The binder covered a largely helical surface of an SCP2 domain-containing protein from Hyphomicrobiales, where nonpolar side chains lay alongside histidines and charged residues.

Target sequence: MTPSPDATDDAVTRAFAGLPALLDEAPRLVARGRLLDCDCLIGPMARPFHAAIRAGRIVELAPSPVLMRSWRFSYRATPQAWSAYWQAEPKPGWHDLLALTKRGEAVLEGDLHPFMAHLQYFKDLLALPRQHFAAAVS

Starting minibinder, 65 residues: MSLYLNLFGSLFDVDEFIRRSTRSELRLLARALEEELDGDDADDYTEEDVRDIKRFLRAVIRRLR

A model of the two together, with the target as the first chain:
Amino acid sequence: MTPSPDATDDAVTRAFAGLPALLDEAPRLVARGRLLDCDCLIGPMARPFHAAIRAGRIVELAPSPVLMRSWRFSYRATPQAWSAYWQAEPKPGWHDLLALTKRGEAVLEGDLHPFMAHLQYFKDLLALPRQHFAAAVS
Amino acid sequence: MSLYLNLFGSLFDVDEFIRRSTRSELRLLARALEEELDGDDADDYTEEDVRDIKRFLRAVIRRLR
């Protein structure tokens, strides 16, 4: 039985809400981003979070609406794409952030410098929910 | 003339990016791009995508010399 679109959106939103705690438990990843200071939007397409990243840690994660907040870049994807991305064994093309944009499932926009300059950091950061997401949904 | 790539749905000015980047950022990026090209995911890229990623990587490596 396929979850409703609302249930998938809720599960994805909860996964993003837990991201700062997951990152705090990944000191090697934090250290990789030690030169990164960046405000960005990350999350579901319609309701992304505003993340304030300082020295590789998420020091604030604010839910939508994000009006009146500045940000440098945005990476947003459909809840269905995030769900596929976080499967334990995602299909090829569904476990890669850059492939998701080619599929039209994700949108990368804005000042792309911090994203591309720290590409591996963001790949690892946005994959953190993979360790628990599929088990929680089963 | 600047090198522009359509990186996954967004136009991207590679020369401006490199000018704004530190050597440490470029070293980390070079490793990430090499992994994009060597991984099992490379089969999901078109020949055009692979060519663009290689052009980006070459520009980064040239700056690091």

All structures and binding effects described here were predicted by computation, not measured in a laboratory. Each mutant was made from the best design so far, called the parent, and compared with it.

## Glutamate at 41

Glutamate in place of the binder's Asp41 had a neutral influence on predicted binding. Both acids, in the third helix, hydrogen-bonded to target His95, and both lay near the like charge of target Asp96. The parent was kept.

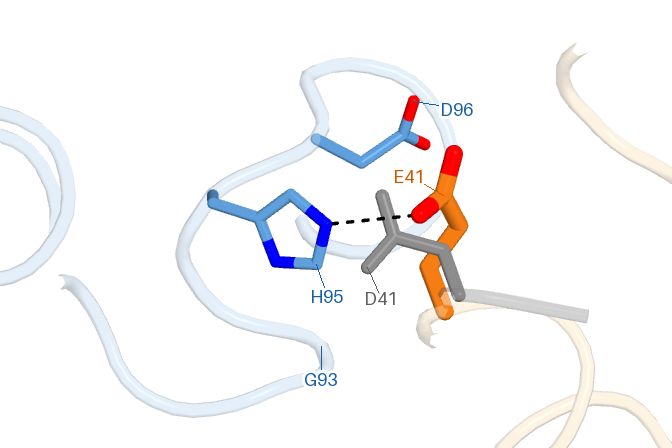
Glutamate (orange) in place of Asp41 (gray), with target Gly93, His95 and Asp96 in blue. Dashes in these pictures mark polar contacts in a single prediction; some don't hold up in repeat predictions, and the text doesn't count them.

## Tyrosine at 25, methionine at 36

With tyrosine in place of Glu25 and methionine in place of Glu36, both in the binder's second helix, the modelled interface was plausibly less stable. The glutamates had rested against target Ala117 and formed a salt bridge with target Lys123, respectively. The mutant could not be placed reliably, so its contacts offered no explanation. It was dropped.

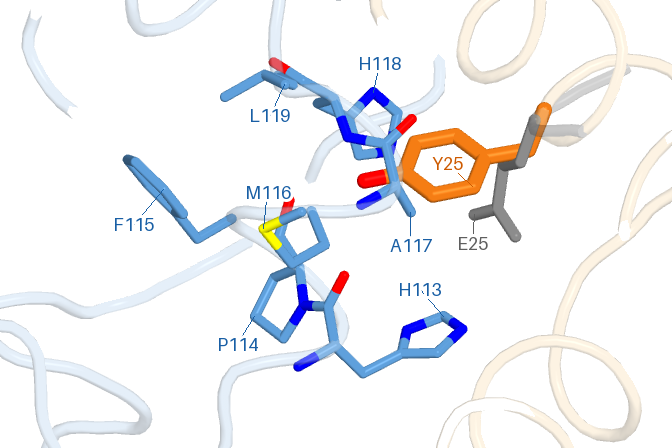
Tyrosine in place of Glu25, overlaid on the parent's pose beside target residues His113 to Leu119.

## Histidine at 29

Histidine in place of Leu29 was predicted to make the design bind no differently. The leucine, in the second helix, had leaned on target Leu119, but the mutant's pose was too uncertain to say what histidine did. Leucine stayed.

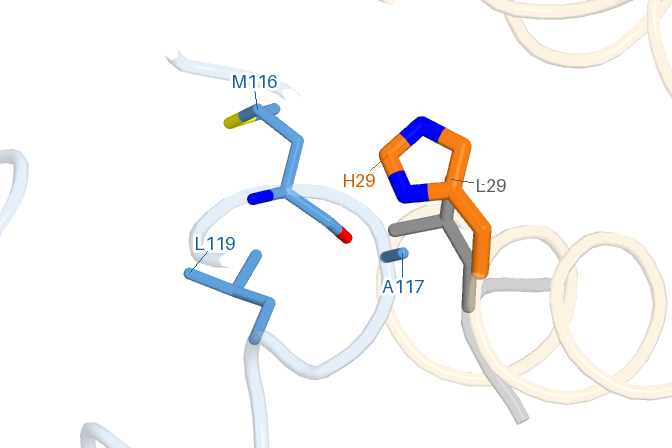
Histidine in place of Leu29, with target Met116, Ala117 and Leu119.

## Tyrosine at 43

The mutant with tyrosine in place of Asp43 was expected to bind more avidly, and it became the parent. Neither residue made steady contact with the target, and binder Tyr45 even lost a hydrogen bond to target Asp96, so the contacts did not explain the gain. Removing a charge from the acidic third helix may have eased repulsion.

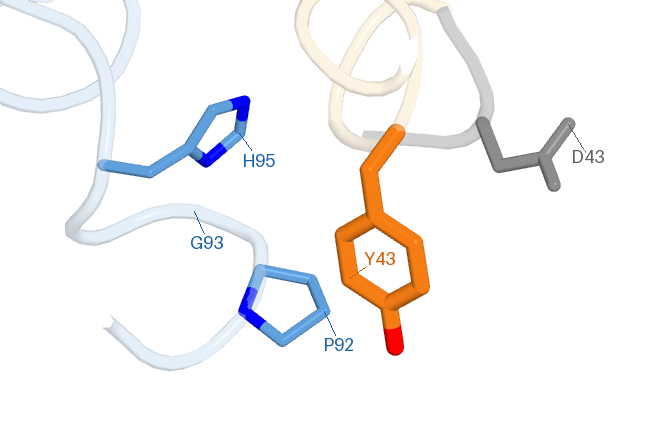
Tyrosine in place of Asp43, with target Pro92, Gly93 and His95.

## Aspartate at 45

Aspartate in place of Tyr45 left the binder, by prediction, neither tighter nor looser. This loop tyrosine had only grazed target Asp96 and Leu98, so there was perhaps little to lose. Aspartate found no lasting partner and was not retained.

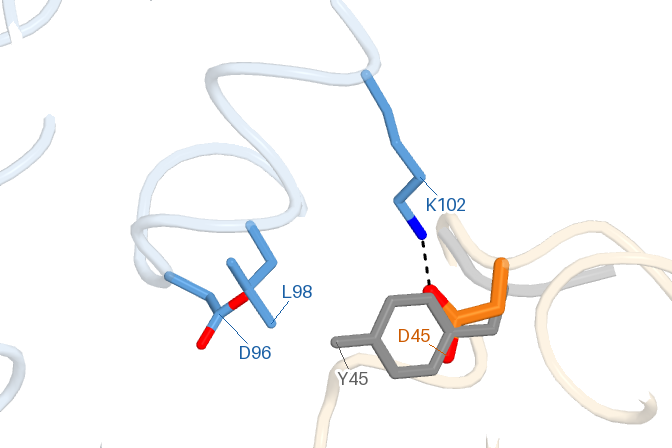
Aspartate in place of Tyr45, with target Asp96, Leu98 and Lys102.

## Threonine at 29, leucine at 36

With threonine in place of Leu29 and leucine in place of Glu36, the computed affinity rose. Binder position 29 touched the target only lightly before and after. Position 36 traded a salt bridge with target Lys123 for nonpolar contact with target Leu98, and no longer held a negative charge near target Asp96. That trade may have helped, but the effects of the two replacements could not be separated. Both were carried forward.

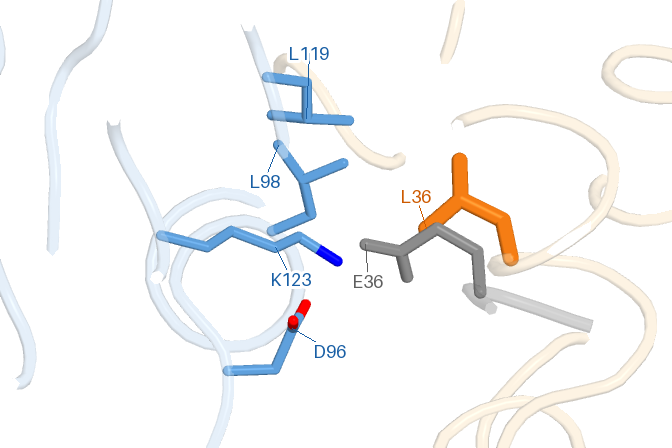
Leucine in place of Glu36, with target Asp96, Leu98, Leu119 and Lys123.

## Glycine at 29

Glycine in place of the binder's Thr29 disfavored predicted binding and was discarded. Both residues merely brushed target Met116 and Ala117, although binder Asp44 lost a hydrogen bond to the backbone of target Gly93. Glycine's flexibility may have destabilized the second helix.

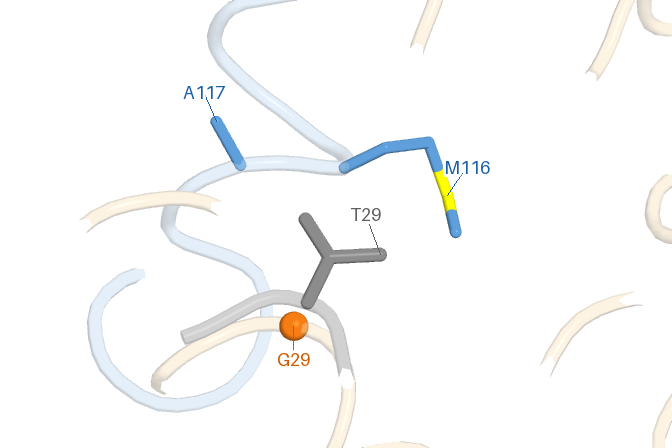
Glycine in place of Thr29, with target Met116 and Ala117.

## Asparagine at 25

The modelled interface was plausibly far less stable with asparagine in place of the binder's Glu25. Glutamate had lain against target Ala117, whereas the shorter, neutral asparagine only skimmed target His113. Binder Phe17 also lost contact with that alanine while binder Leu28 gained it, suggesting a shifted fit. Glutamate stayed.

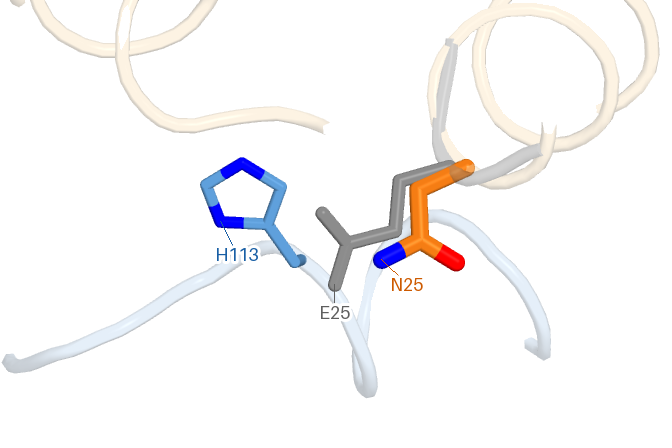
Asparagine in place of Glu25 near target His113, with the parent overlaid on the mutant's pose.

## Methionine at 36

Methionine in place of Leu36 was predicted to make the design bind better, and it was adopted. Both side chains met target Leu98, so no new contact explained the gain. The longer, unbranched methionine may have fitted that surface more comfortably.

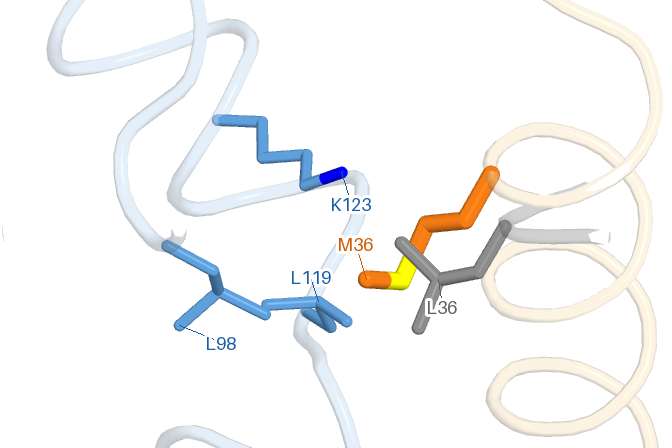
Methionine in place of Leu36, with target Leu98, Leu119 and Lys123.

## Tyrosine at 8

The mutant with tyrosine in place of Phe8 was expected to bind far more avidly, and it became the parent. From a binder loop, phenylalanine had touched target Leu98 and made a backbone hydrogen bond to target Thr101. Tyrosine instead nestled among target Leu97, Leu98, Thr101, Leu108, Phe115, Met116 and Leu119, while binder Asn6 gained a backbone hydrogen bond to target Lys102. Fuller burial of the ring in this mostly nonpolar pocket probably outweighed the hydrogen bonds lost by binder Asp41 and Asp44.

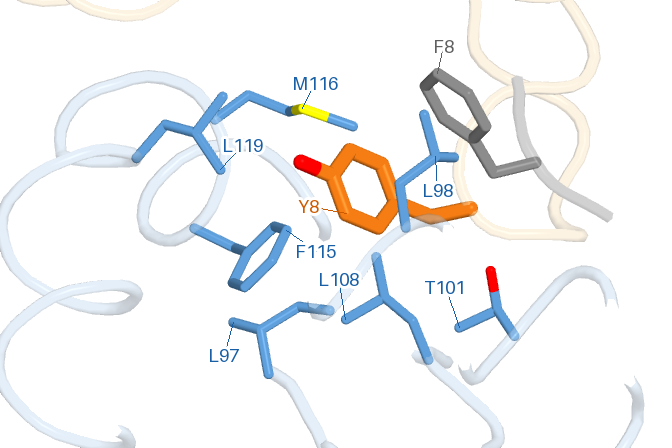
Tyrosine in place of Phe8, with target Leu97, Leu98, Thr101, Leu108, Phe115, Met116 and Leu119.

## Glutamate at 61

Glutamate in place of Ile61 gave a looser binder in the prediction and was set aside. Neither residue steadily touched the target, but binder Phe56, also in the fourth helix, lost contact with target Met116. A charge at this nonpolar position may have disturbed the binder's own packing.

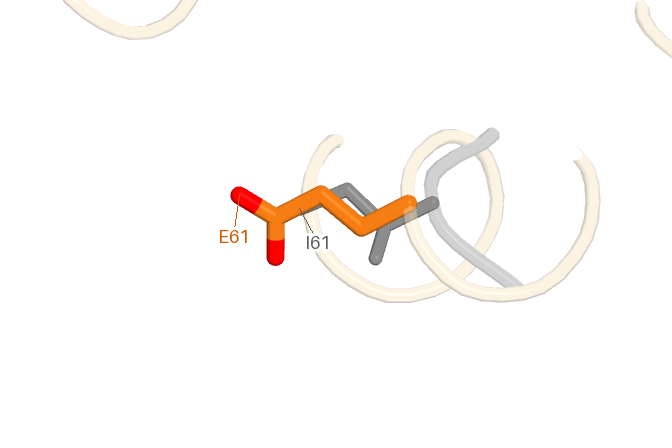
Glutamate in place of Ile61, with no target residue near enough to draw.

## Tyrosine at 21

With tyrosine in place of the binder's Ser21, the computed affinity fell sharply. The small loop serine had hydrogen-bonded to target His113. Tyrosine gave up that bond to press against target His113 and Ala117, and binder Tyr8 lost part of its pocket contact. The bulky ring may have pushed the binder out of position, and serine was retained.

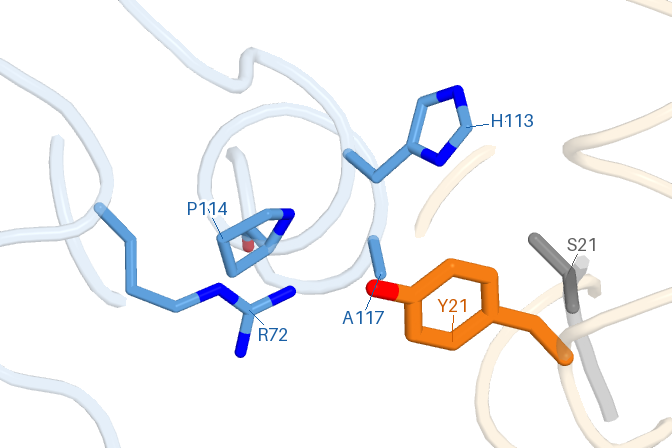
Tyrosine in place of Ser21, with target Arg72, His113, Pro114 and Ala117.

## Phenylalanine at 8, arginine at 35

Phenylalanine in place of Tyr8, together with arginine in place of Glu35, disfavored predicted binding. Arginine, in the binder's second helix, made fuller contact with target Gln120 than glutamate had. Phenylalanine, however, returned to its earlier contacts with target Leu98 and Thr101, giving up the rest of the pocket. Neither replacement was kept.

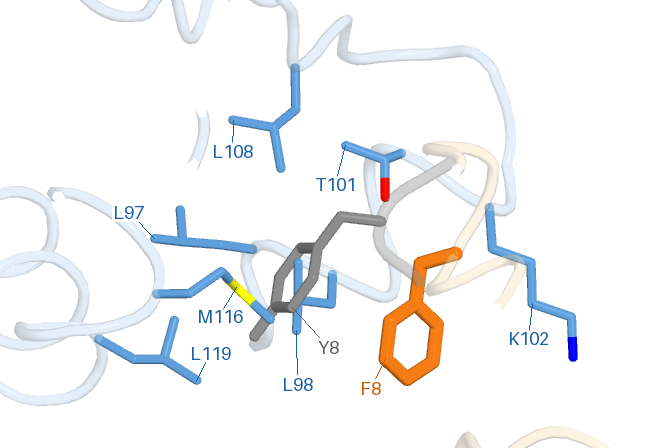
Phenylalanine in place of Tyr8, with target residues including Leu97, Leu98, Thr101 and Leu108.

## Isoleucine at 12

With isoleucine in place of Phe12, in the binder's second strand, the modelled interface was plausibly far less stable. Both residues touched target Leu112 and Met116, but binder Tyr8 lost target Leu97 and Leu108 as binder Leu7 gained contacts. The phenylalanine ring, which stayed, may have held this stretch in alignment.

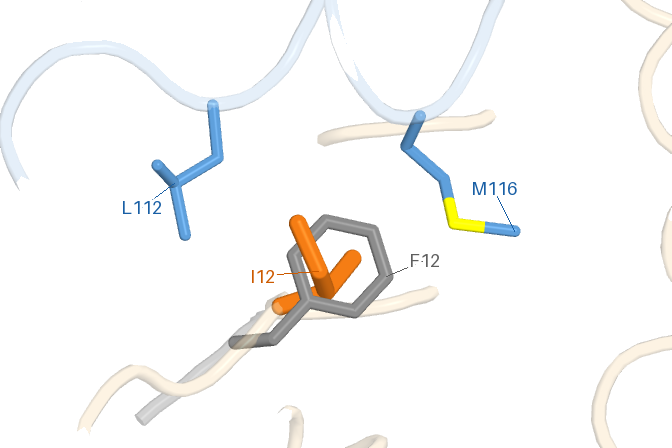
Isoleucine in place of Phe12, with target Leu112 and Met116.

## Arginine at 35

Arginine in place of Glu35, on its own, was predicted to make the design bind no differently, and it was not adopted. Its closer contact with target Gln120 brought no evident benefit. This pointed to the loss of binder Tyr8 as the cause of the setback when the two replacements were paired.

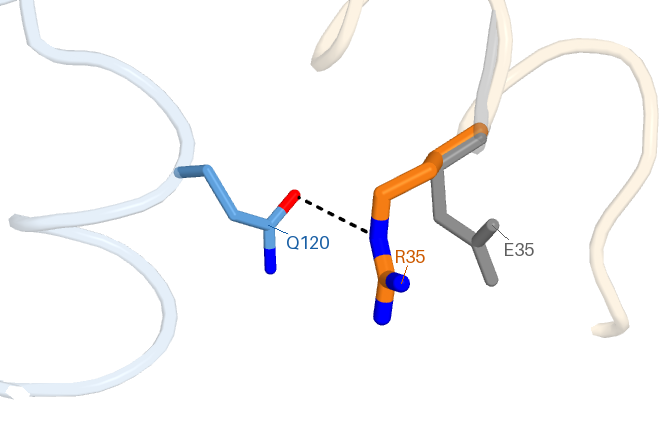
Arginine in place of Glu35, with target Gln120.

## Serine at 44

The mutant with serine in place of Asp44 was expected to bind far less avidly than the parent, which was kept. Aspartate, in the third helix, had sat against target Pro92 and His95, whereas serine only hydrogen-bonded to the histidine. Binder Tyr8 also lost target Leu97 and Phe115, suggesting that the disturbance reached the pocket.

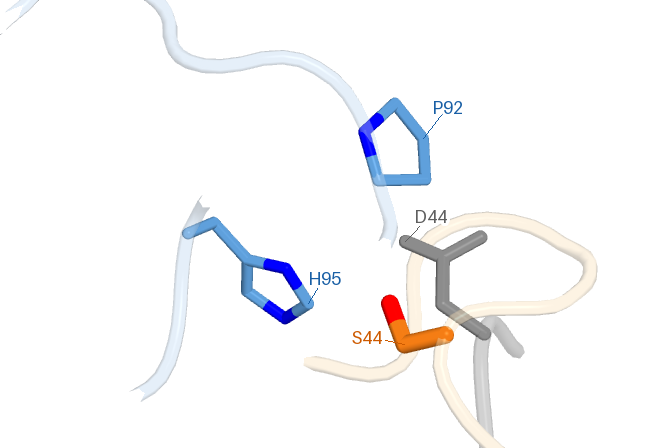
Serine in place of Asp44, with target Pro92 and His95.

## Asparagine at 20

Asparagine in place of Arg20 was predicted to give a far looser binder and was dropped. Arginine, in the first helix, had formed a salt bridge with target Asp111 and lain against target His113, apparently outweighing repulsion from target Arg72. Short, uncharged asparagine lost the bridge and scarcely reached the histidine.

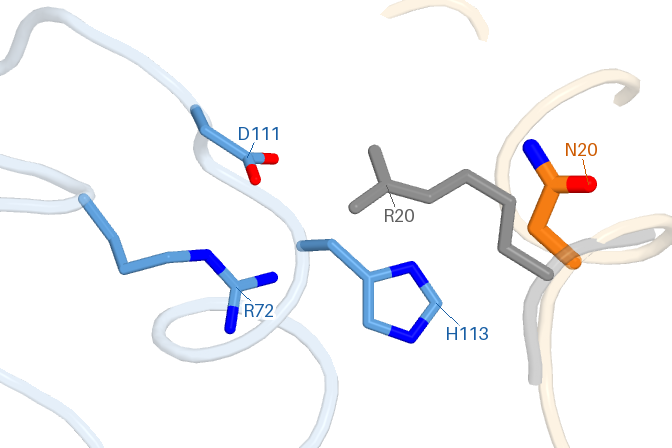
Asparagine in place of Arg20, with target Arg72, Asp111 and His113.

## The final design and the target's preferences

The best design carried tyrosine in place of Phe8, threonine in place of Leu29, methionine in place of Glu36 and tyrosine in place of Asp43. It was predicted to bind far better than the starting design, with a confidently modelled interface.

Final sequence: MSLYLNLYGSLFDVDEFIRRSTRSELRLTARALEEMLDGDDAYDYTEEDVRDIKRFLRAVIRRLR

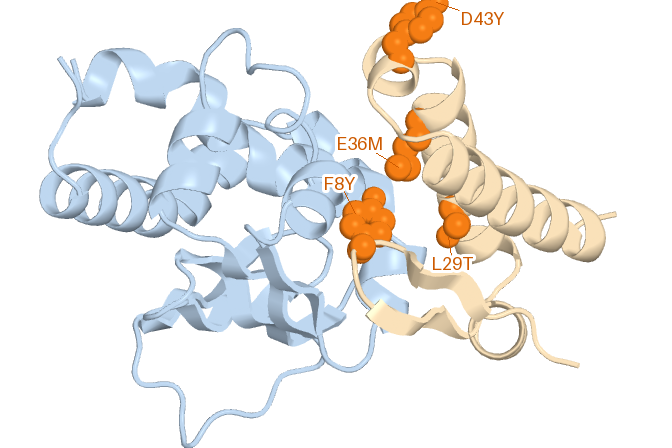
The final complex, with the target pale blue, the binder pale orange and the side chains that differ from the start as orange spheres.

The predictions favored a binder with tyrosine at 8, filling the pocket around target Leu98, Leu108 and Phe115, and phenylalanine at 12, against target Leu112 and Met116. Binder Phe17 and Phe56 also covered that methionine, though neither was varied. Flexible, nonpolar methionine suited position 36, and threonine at 29 ended up hydrogen-bonded to the backbone of target Met116.

Around this core, the predictions favored a long, positive side chain at 20 for target Asp111, a small hydrogen-bonding one at 21 for target His113, glutamate at 25 beside target Ala117, and aspartate at 44 against target Pro92 and His95. They preferred tyrosine to aspartate at 43, even without a steady contact. They argued against shortening binder residues 12, 20, 25 or 44, adding bulk at 21, placing glycine at 29, or introducing a negative charge at 61.